# Nanobody variants against a Variovorax antibiotic biosynthesis monooxygenase

Target, antibiotic biosynthesis monooxygenase from Variovorax: MIIVTGHAIAREGADEAMQKLAVEHVLRSRAEPGCVSHEVCRDVQQPQRFVFVERWRDMAALQAHFQVEASRQFAKSMAQLSDGRPEMAIYQAEAVKLA

Starting nanobody (both chains numbered sequentially): QVQLVESGGGLVQAGGSLRLSCAASGSISSIVVIGWYRQAPGKQREVVATSFKDGETYYADSVKGRFTISRDNDKNTVDLQMNNLKPEDTADYYCRAGAISGTLKAYEYWGQGTQVTVSS

Modelled complex:
């Protein structure tokens, strides 16, 4: 299982545009093979901060996602709307059972 | 709100063809992605074919060259032409739509499903 976390802070006046791009990206990404889940949320303590949480079956699925032209364009548009650099982290993960 | 109704499922012999149809109604102008998913007994639901609002299409590797997704904007339908069917294509087939409305909220809608059985 691959987990991706991402964060972006919308610059002043850009949060509605960022929300539109984020929602479209989530809907498109969920329709890709190997996407287990893809979600975007606004941070309730910092409403200009958008948080992405993604689950991908394996690294091959995530790499294919990075090659989708719409995903590449999304990354460019997000950078243009952001205050500072958007952040992303990728983790190899397995579910842990609690006894 | 969007409603999706599938049709066209049935029993077919291996090597045969079927055409599934998904009729969309309601707030259909809000749909940005629509496609076909399938779930075989004991398996996870998987994407089969997807049609995006911009005209781009996507196919799972297992169906490329055999299945074709198409839209009819006059009838508000999305069809899946399935050729050269194999026993492993046996599943419940579901139509799924992703929509964006008003305040840029995302909604997902599912049809009730249509059964496809491919006998050897």
């Amino acid at each position: 299982m691959i987990i991706v976390t991402g964060h972006a802070i919308a610059r002043e006046g850009a949060d509605e545009a960022m929300q539109k791009l984020a929602v479209e990206h989530v809907l498109r990404s969920r329709a890709e093979p190997g996407c287990v889940s893809h979600e975007v949320c606004r941070d309730v303590q910092q409403p200009q901060r958008f948080v992405f949480v993604e689950r991908w079956r394996d690294m091959a699925a995530l790499q294919a996602h990075f090659q989708v032209e719409a995903s590449r364009q999304f990354a460019k548009s997000m950078a243009q709307l952001s205050d500072g650099r958007p952040e992303m982290a990728i983790y190899q993960a397995e579910a842990v059972k609690l006894a | 709100q969007v409603q999706l109704v599938e049709s066209g499922g049935g029993l077919v012999q291996a090597g045969g063809s079927l055409r599934l149809s998904c009729a969309a109604s309601g707030s259909i102008s809000s749909i940005v992605v629509i496609g076909w998913y399938r779930q075989a007994p004991g398996k996870q639901r998987e994407v089969v074919a997807t049609s995006f609002k911009d005209g781009e299409t996507y196919y799972a590797d297992s169906v490329k060259g055999r299945f074709t997704i198409s839209r009819d904007n006059d009838k508000n339908t999305v069809d899946l032409q399935m050729n050269n069917l194999k026993p492993e294509d046996t599943a419940d087939y579901y139509c799924r739509a992703g929509a964006i409305s008003g305040t840029l909220k995302a909604y997902e809608y599912w049809g009730q499903g249509t059964q496809v059985t491919v006998s050897s």

All structures and binding outcomes described here were computed predictions, not measurements.

## 1. Y58→M + L104→F

Y58→M + L104→F was predicted to strengthen binding greatly, and this variant replaced the starting design as the parent. In CDR2, Y58 had rested against target P33, whereas the flexible methionine also reached E32, A64 and V68. In CDR3, F104 kept the leucine's contacts with target E16 and Q19 but lost K20. Binder V33 gained target R28 and A31, and framework V47 gained A31, while binder D54 and E56 lost their salt bridges to R28. Broader packing may have outweighed that loss, although the two mutations' contributions were not separated.

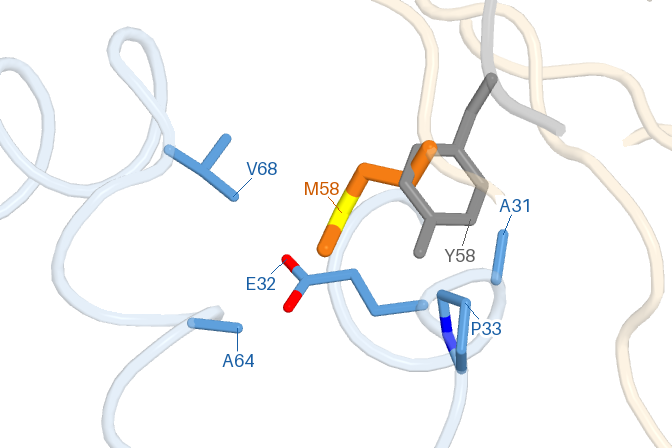
Y58→M beside target A31, E32, P33, A64 and V68, with the old side chain gray, the new one orange and target residues blue. In every panel, a dashed line is a polar contact in that particular model; the text goes by what most predictions agree on, which may be fewer bonds.

## 2. E108→Y

The modelled interface improved with E108→Y in CDR3, which was carried forward. The glutamate had contacted target L27 and formed a salt bridge with R30. Tyrosine kept L27 and hydrogen-bonded to R30 instead, plausibly offering the leucine a better nonpolar surface while remaining a polar partner for the arginine. Binder V32 gained target R28, and binder F104 exchanged Q19 for K20.

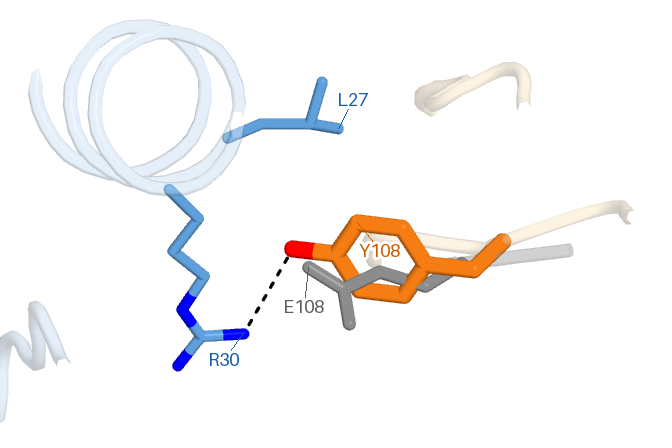
E108→Y with target L27 and R30.

## 3. Y108→K

Y108→K was predicted to be severely damaging, and the parent was retained. The variant could not be placed reliably on the target, so its contacts were unknown. Lysine removed the ring that had lain against target L27 and may have been repelled by R30, the tyrosine's hydrogen-bond partner.

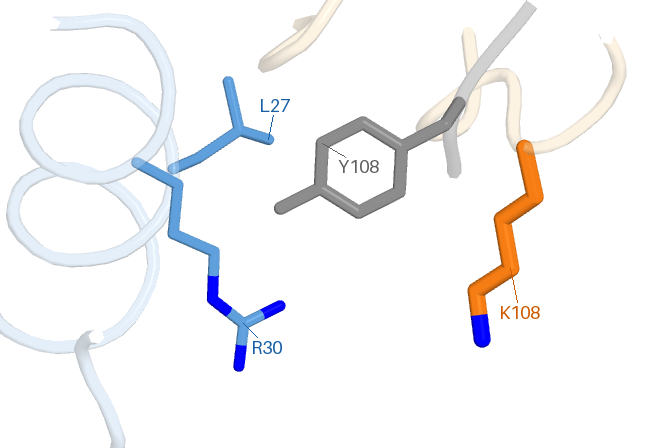
Y108→K near target L27 and R30, with the variant superimposed on the parent's pose.

## 4. G98→L + Y108→L

Predicted binding was weaker with G98→L + Y108→L, both in CDR3, and the pair was discarded. In the parent, G98 had grazed target L27, and Y108 had engaged L27 and R30. The variant bound in a different modelled pose, with L98 against target G13 and A14, and L108 against E12 and G13. Either added bulk at 98 or loss of the tyrosine could have destabilized the original arrangement.

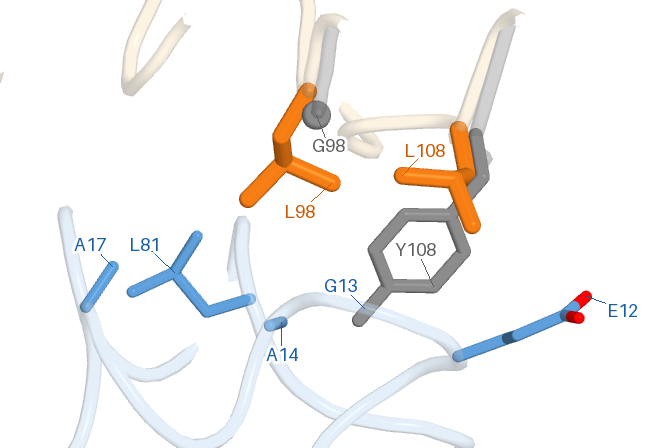
G98→L + Y108→L near target E12, G13, A14, A17 and L81, with the parent superimposed on the new pose.

## 5. E56→L + M58→V

The CDR2 pair E56→L + M58→V was strongly disfavored by the calculation and was not kept. Binder E56 had contacted target V68 and hydrogen-bonded to the E69 backbone, a bond that leucine's side chain cannot make. L56 only brushed V68, E69 and A70. The short V58 likewise skimmed target A31, P33 and V68, where methionine had fitted closely among E32, P33, A64 and V68. Binder V32, V33 and F52 also lost contacts. Either mutation could have caused this loosening.

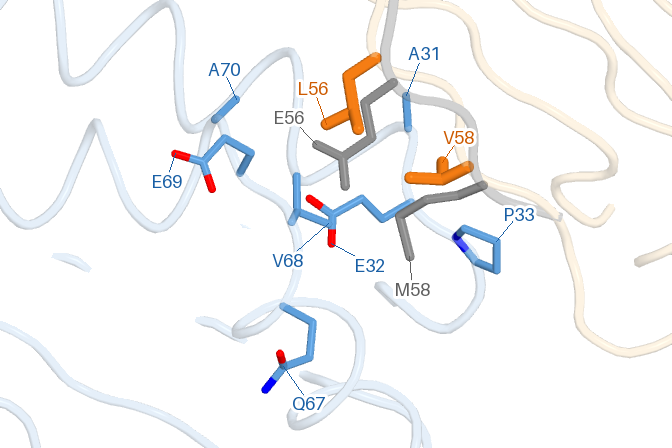
E56→L + M58→V with target A31, E32, P33, Q67, V68, E69 and A70.

## 6. A99→G + F104→M

With A99→G + F104→M in CDR3, the modelled interface deteriorated, so the parent stood. Position 99 remained only marginally in contact with target L27. M104 met target Q19 as well as K20, which the phenylalanine had contacted, and binder V32 gained target E24. These gains did not explain the decline, which might have reflected the missing ring or a more flexible loop.

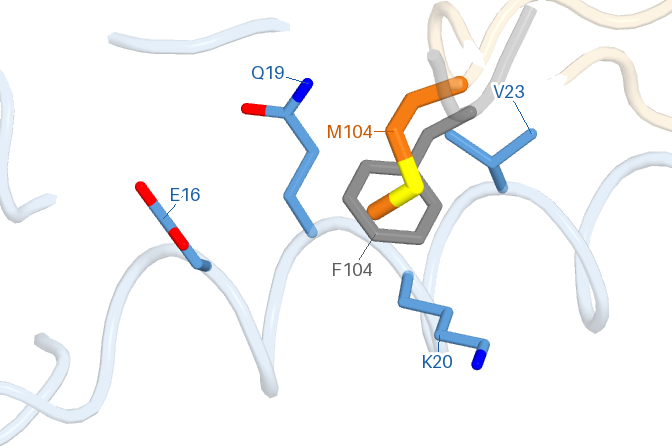
F104→M with target E16, Q19, K20 and V23.

## 7. M58→F

M58→F was predicted to weaken binding sharply and was rejected. Phenylalanine preserved the contacts with target E32, P33 and V68 but not A64. Binder V47 also lost target A31, and binder F52 lost V68. A rigid ring probably fitted this recess between loop and helix less well than the flexible methionine, suggesting that the removal of tyrosine had contributed in variant 1.

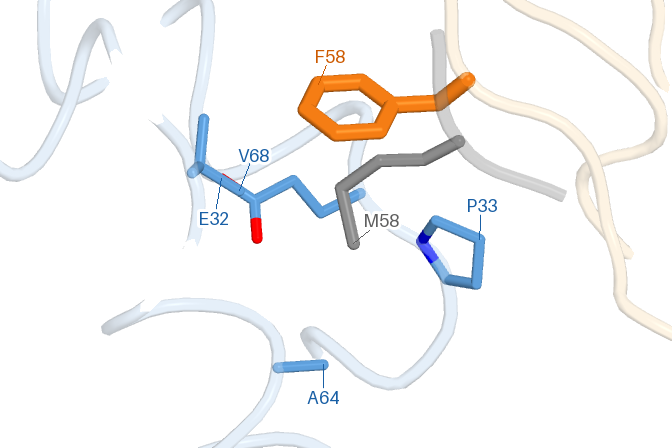
M58→F with target E32, P33, A64 and V68.

## 8. I100→L

I100→L in CDR3 was predicted to be tolerated, with no clear gain, and the parent kept isoleucine. Both isomers lay against V23, E24 and L27 on a target helix. This patch apparently accepted an aliphatic side chain of this size with either branching pattern.

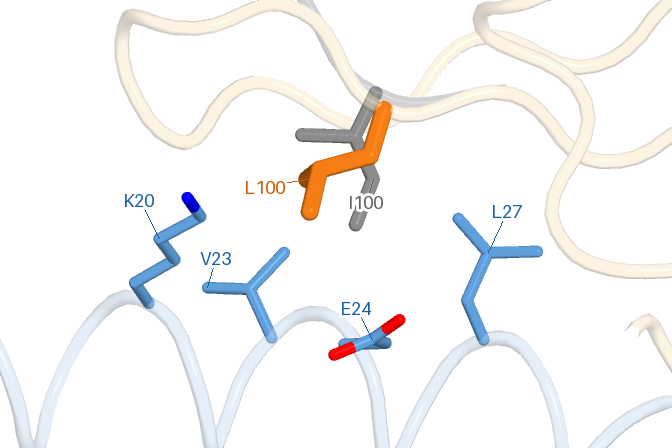
I100→L with target K20, V23, E24 and L27.

## 9. F52→L

Predicted binding was essentially unchanged by F52→L in CDR2, which was not adopted. Phenylalanine had spanned target R28 and V68, whereas leucine reached only R28. Binder M58 lost target P33, while binder E56 gained a hydrogen bond to the target A70 backbone. These changes may have offset each other, and an aromatic ring seemed dispensable here.

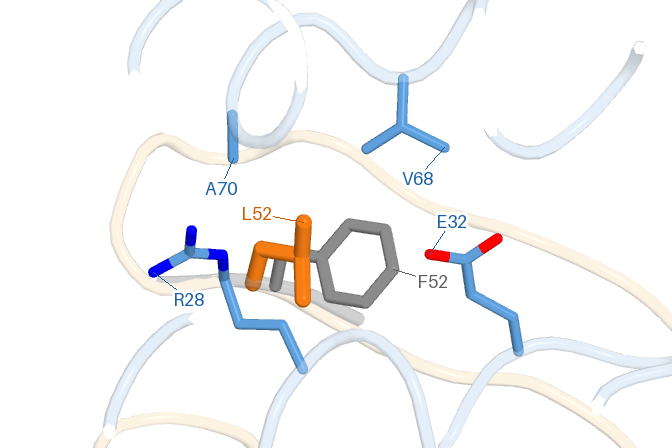
F52→L with target R28, E32, V68 and A70.

## 10. Y59→F

The calculation was indifferent to Y59→F in CDR2, and the parent remained in place. Both residues made only glancing contact with target P33, so the tyrosine hydroxyl appeared to contribute little at this edge of the interface.

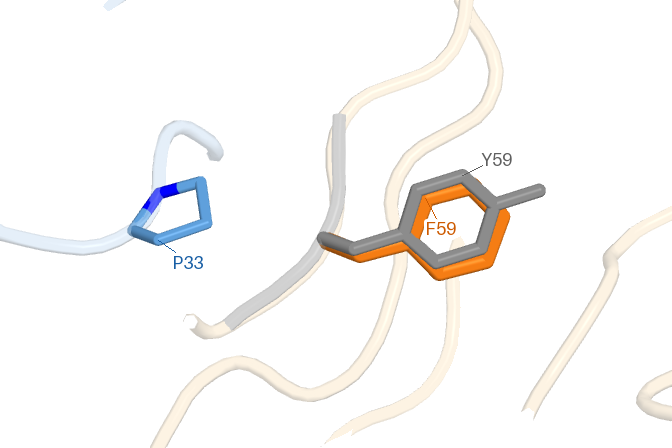
Y59→F with target P33.

## 11. F52→Q

The modelled interface deteriorated markedly with F52→Q, and phenylalanine was retained. Like leucine, glutamine kept target R28 and lost V68, and binder E56 again bonded to the A70 backbone. This time, however, binder V47 lost target A31, and binder T50 lost its hydrogen bond to the A31 backbone. The contrast with leucine suggested that a nonpolar side chain at 52 helped seat this face of the nanobody.

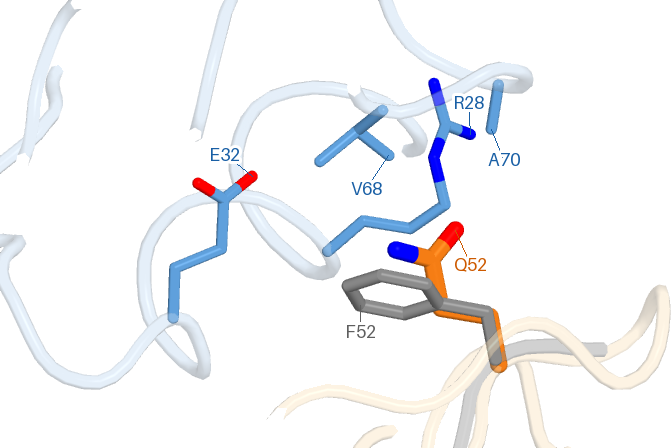
F52→Q with target R28, E32, V68 and A70.

## 12. G98→A

G98→A was predicted to be tolerated but offered no advantage over the parent, which was kept. The added methyl group turned a faint contact with target L27 into a firm one, while binder V47 lost target A31 and binder F104 lost K20. There seemed to be room for a methyl group, with the local gain balanced by losses elsewhere.

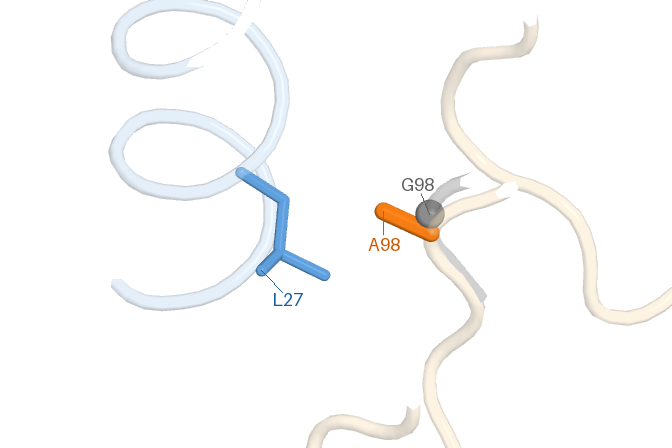
G98→A with target L27.

## 13. A106→G

A106→G in CDR3 was predicted to be advantageous, and the variant became the parent. Both residues only grazed target V23 and L27, but contacts shifted around them. Binder V32 gained target E24, binder I100 exchanged L27 for K20, and binder F104 gained Q19. Meanwhile, binder V47 lost target A31, and binder Y108 lost its hydrogen bond to R30. Glycine's backbone freedom may have let CDR3 settle more favorably along the target helix.

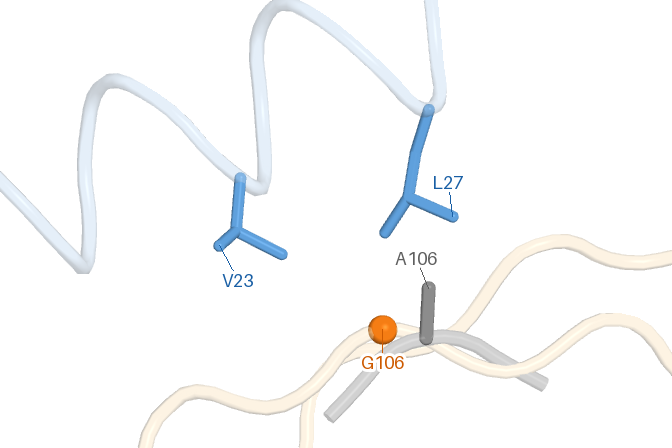
A106→G with target V23 and L27.

## 14. F104→W

F104→W was disfavored by the calculation and was dropped. Phenylalanine had lain across target E16, Q19 and K20, with its backbone hydrogen-bonded to Q19, but tryptophan retained only K20. Binder I100 shifted from target K20 back to L27, and binder V32 lost L27. The larger indole was probably too bulky to sit in the same way against the helix.

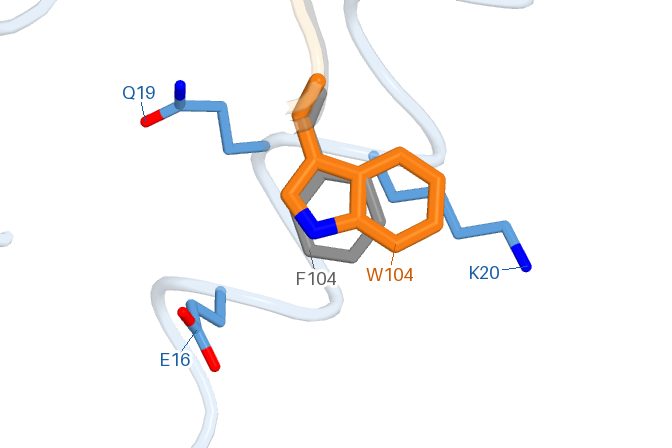
F104→W with target E16, Q19 and K20.

## 15. V33→W + M58→F

Predicted binding was far weaker with V33→W + M58→F, and neither mutation was kept. In CDR1, V33 had contacted target L27, R28 and A31. Tryptophan lost R28 but added a hydrogen bond to the L27 backbone. F58 met target E32, P33 and V68, as methionine had. Binder V32 lost target E24 and R28, and binder F52 exchanged V68 for A31. The salt bridges from binder D54 and E56 to target R28 returned without rescuing the variant. Because M58→F alone had been very unfavorable in variant 7, the tryptophan's own effect remained uncertain.

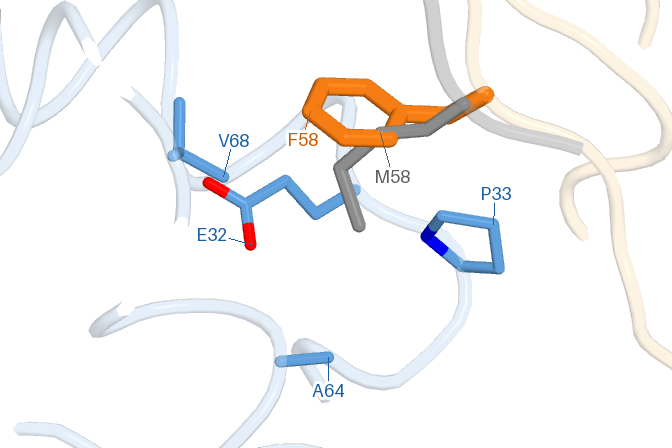
M58→F with target E32, P33, A64 and V68.

## 16. G98→M

G98→M was predicted to be highly damaging, leaving the parent unchanged. Glycine had sat just within reach of target L27, and the methionine variant yielded no dependable binding orientation. Together with the tolerated alanine and the displaced leucine-containing variant, this suggested that only a very small residue fitted here.

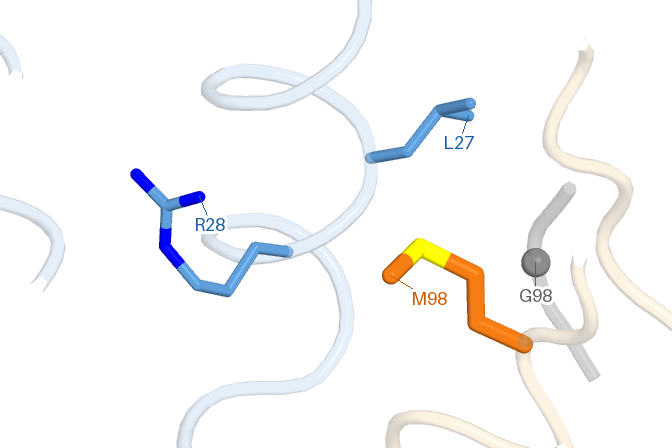
G98→M with target L27 and R28.

## 17. E56→R

E56→R was predicted to weaken binding substantially and was set aside. Arginine kept the contact with target V68 but lost the glutamate's hydrogen bond to the E69 backbone. Binder V32 also lost target E24, and binder F52 lost V68. Neither arginine nor the earlier leucine has a side chain that accepts hydrogen bonds, which may explain why both failed to hold E69. Repulsion from target R28 could have added to the penalty.

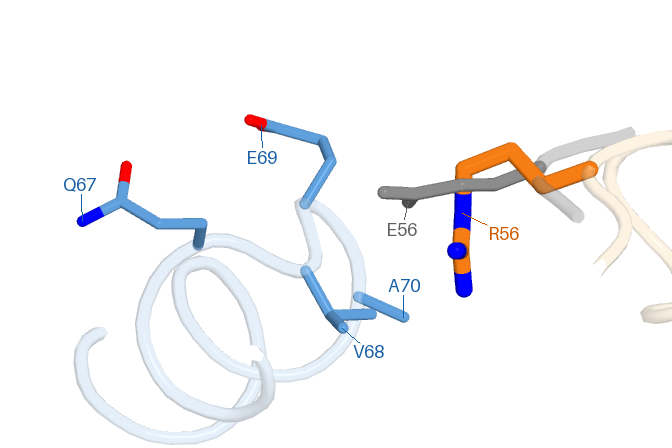
E56→R with target Q67, V68, E69 and A70.

## The resulting design and the target's preferences

The best design was variant 13, which carried Y58→M + L104→F + A106→G + E108→Y. Its interface was modelled with confidence, and its predicted binding was much stronger than that of the starting nanobody.

Final sequence: QVQLVESGGGLVQAGGSLRLSCAASGSISSIVVIGWYRQAPGKQREVVATSFKDGETMYADSVKGRFTISRDNDKNTVDLQMNNLKPEDTADYYCRAGAISGTFKGYYYWGQGTQVTVSS

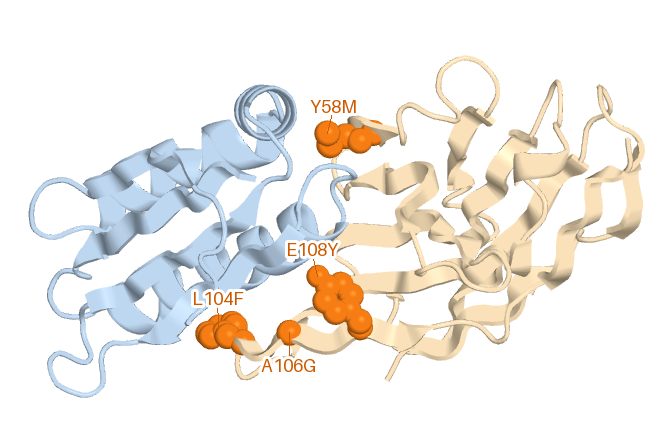
The final complex, with the target pale blue, the binder pale orange and side chains differing from the start as orange spheres.

Along the target helix spanning E16 to A31, the predictions favored close nonpolar packing. Binder V32 and V33 covered target L27 and R28, isoleucine or leucine at binder 100 met V23 and E24, and phenylalanine at 104 lay across E16, Q19 and K20. Tyrosine was preferred at binder 108, where it finally rested against target L27 and R30 and hydrogen-bonded to the L27 backbone. Small residues suited the rest of this CDR3 surface: glycine or alanine at 98, and glycine at 106.

Around target P33 and V68, the predictions favored flexible methionine at binder 58, phenylalanine or leucine at 52, and glutamate at 56 to bond with the E69 backbone. Binder V47 and T50 supported this region through target P33 and A31, respectively.

The calculations argued against long side chains at binder 98, phenylalanine at 58, tryptophan at 104, polar glutamine at 52, and positive charge at 56 or 108. Salt bridges to target R28 and R30 appeared dispensable, and the predictions favored well-fitted packing supported by hydrogen bonds to the target backbone.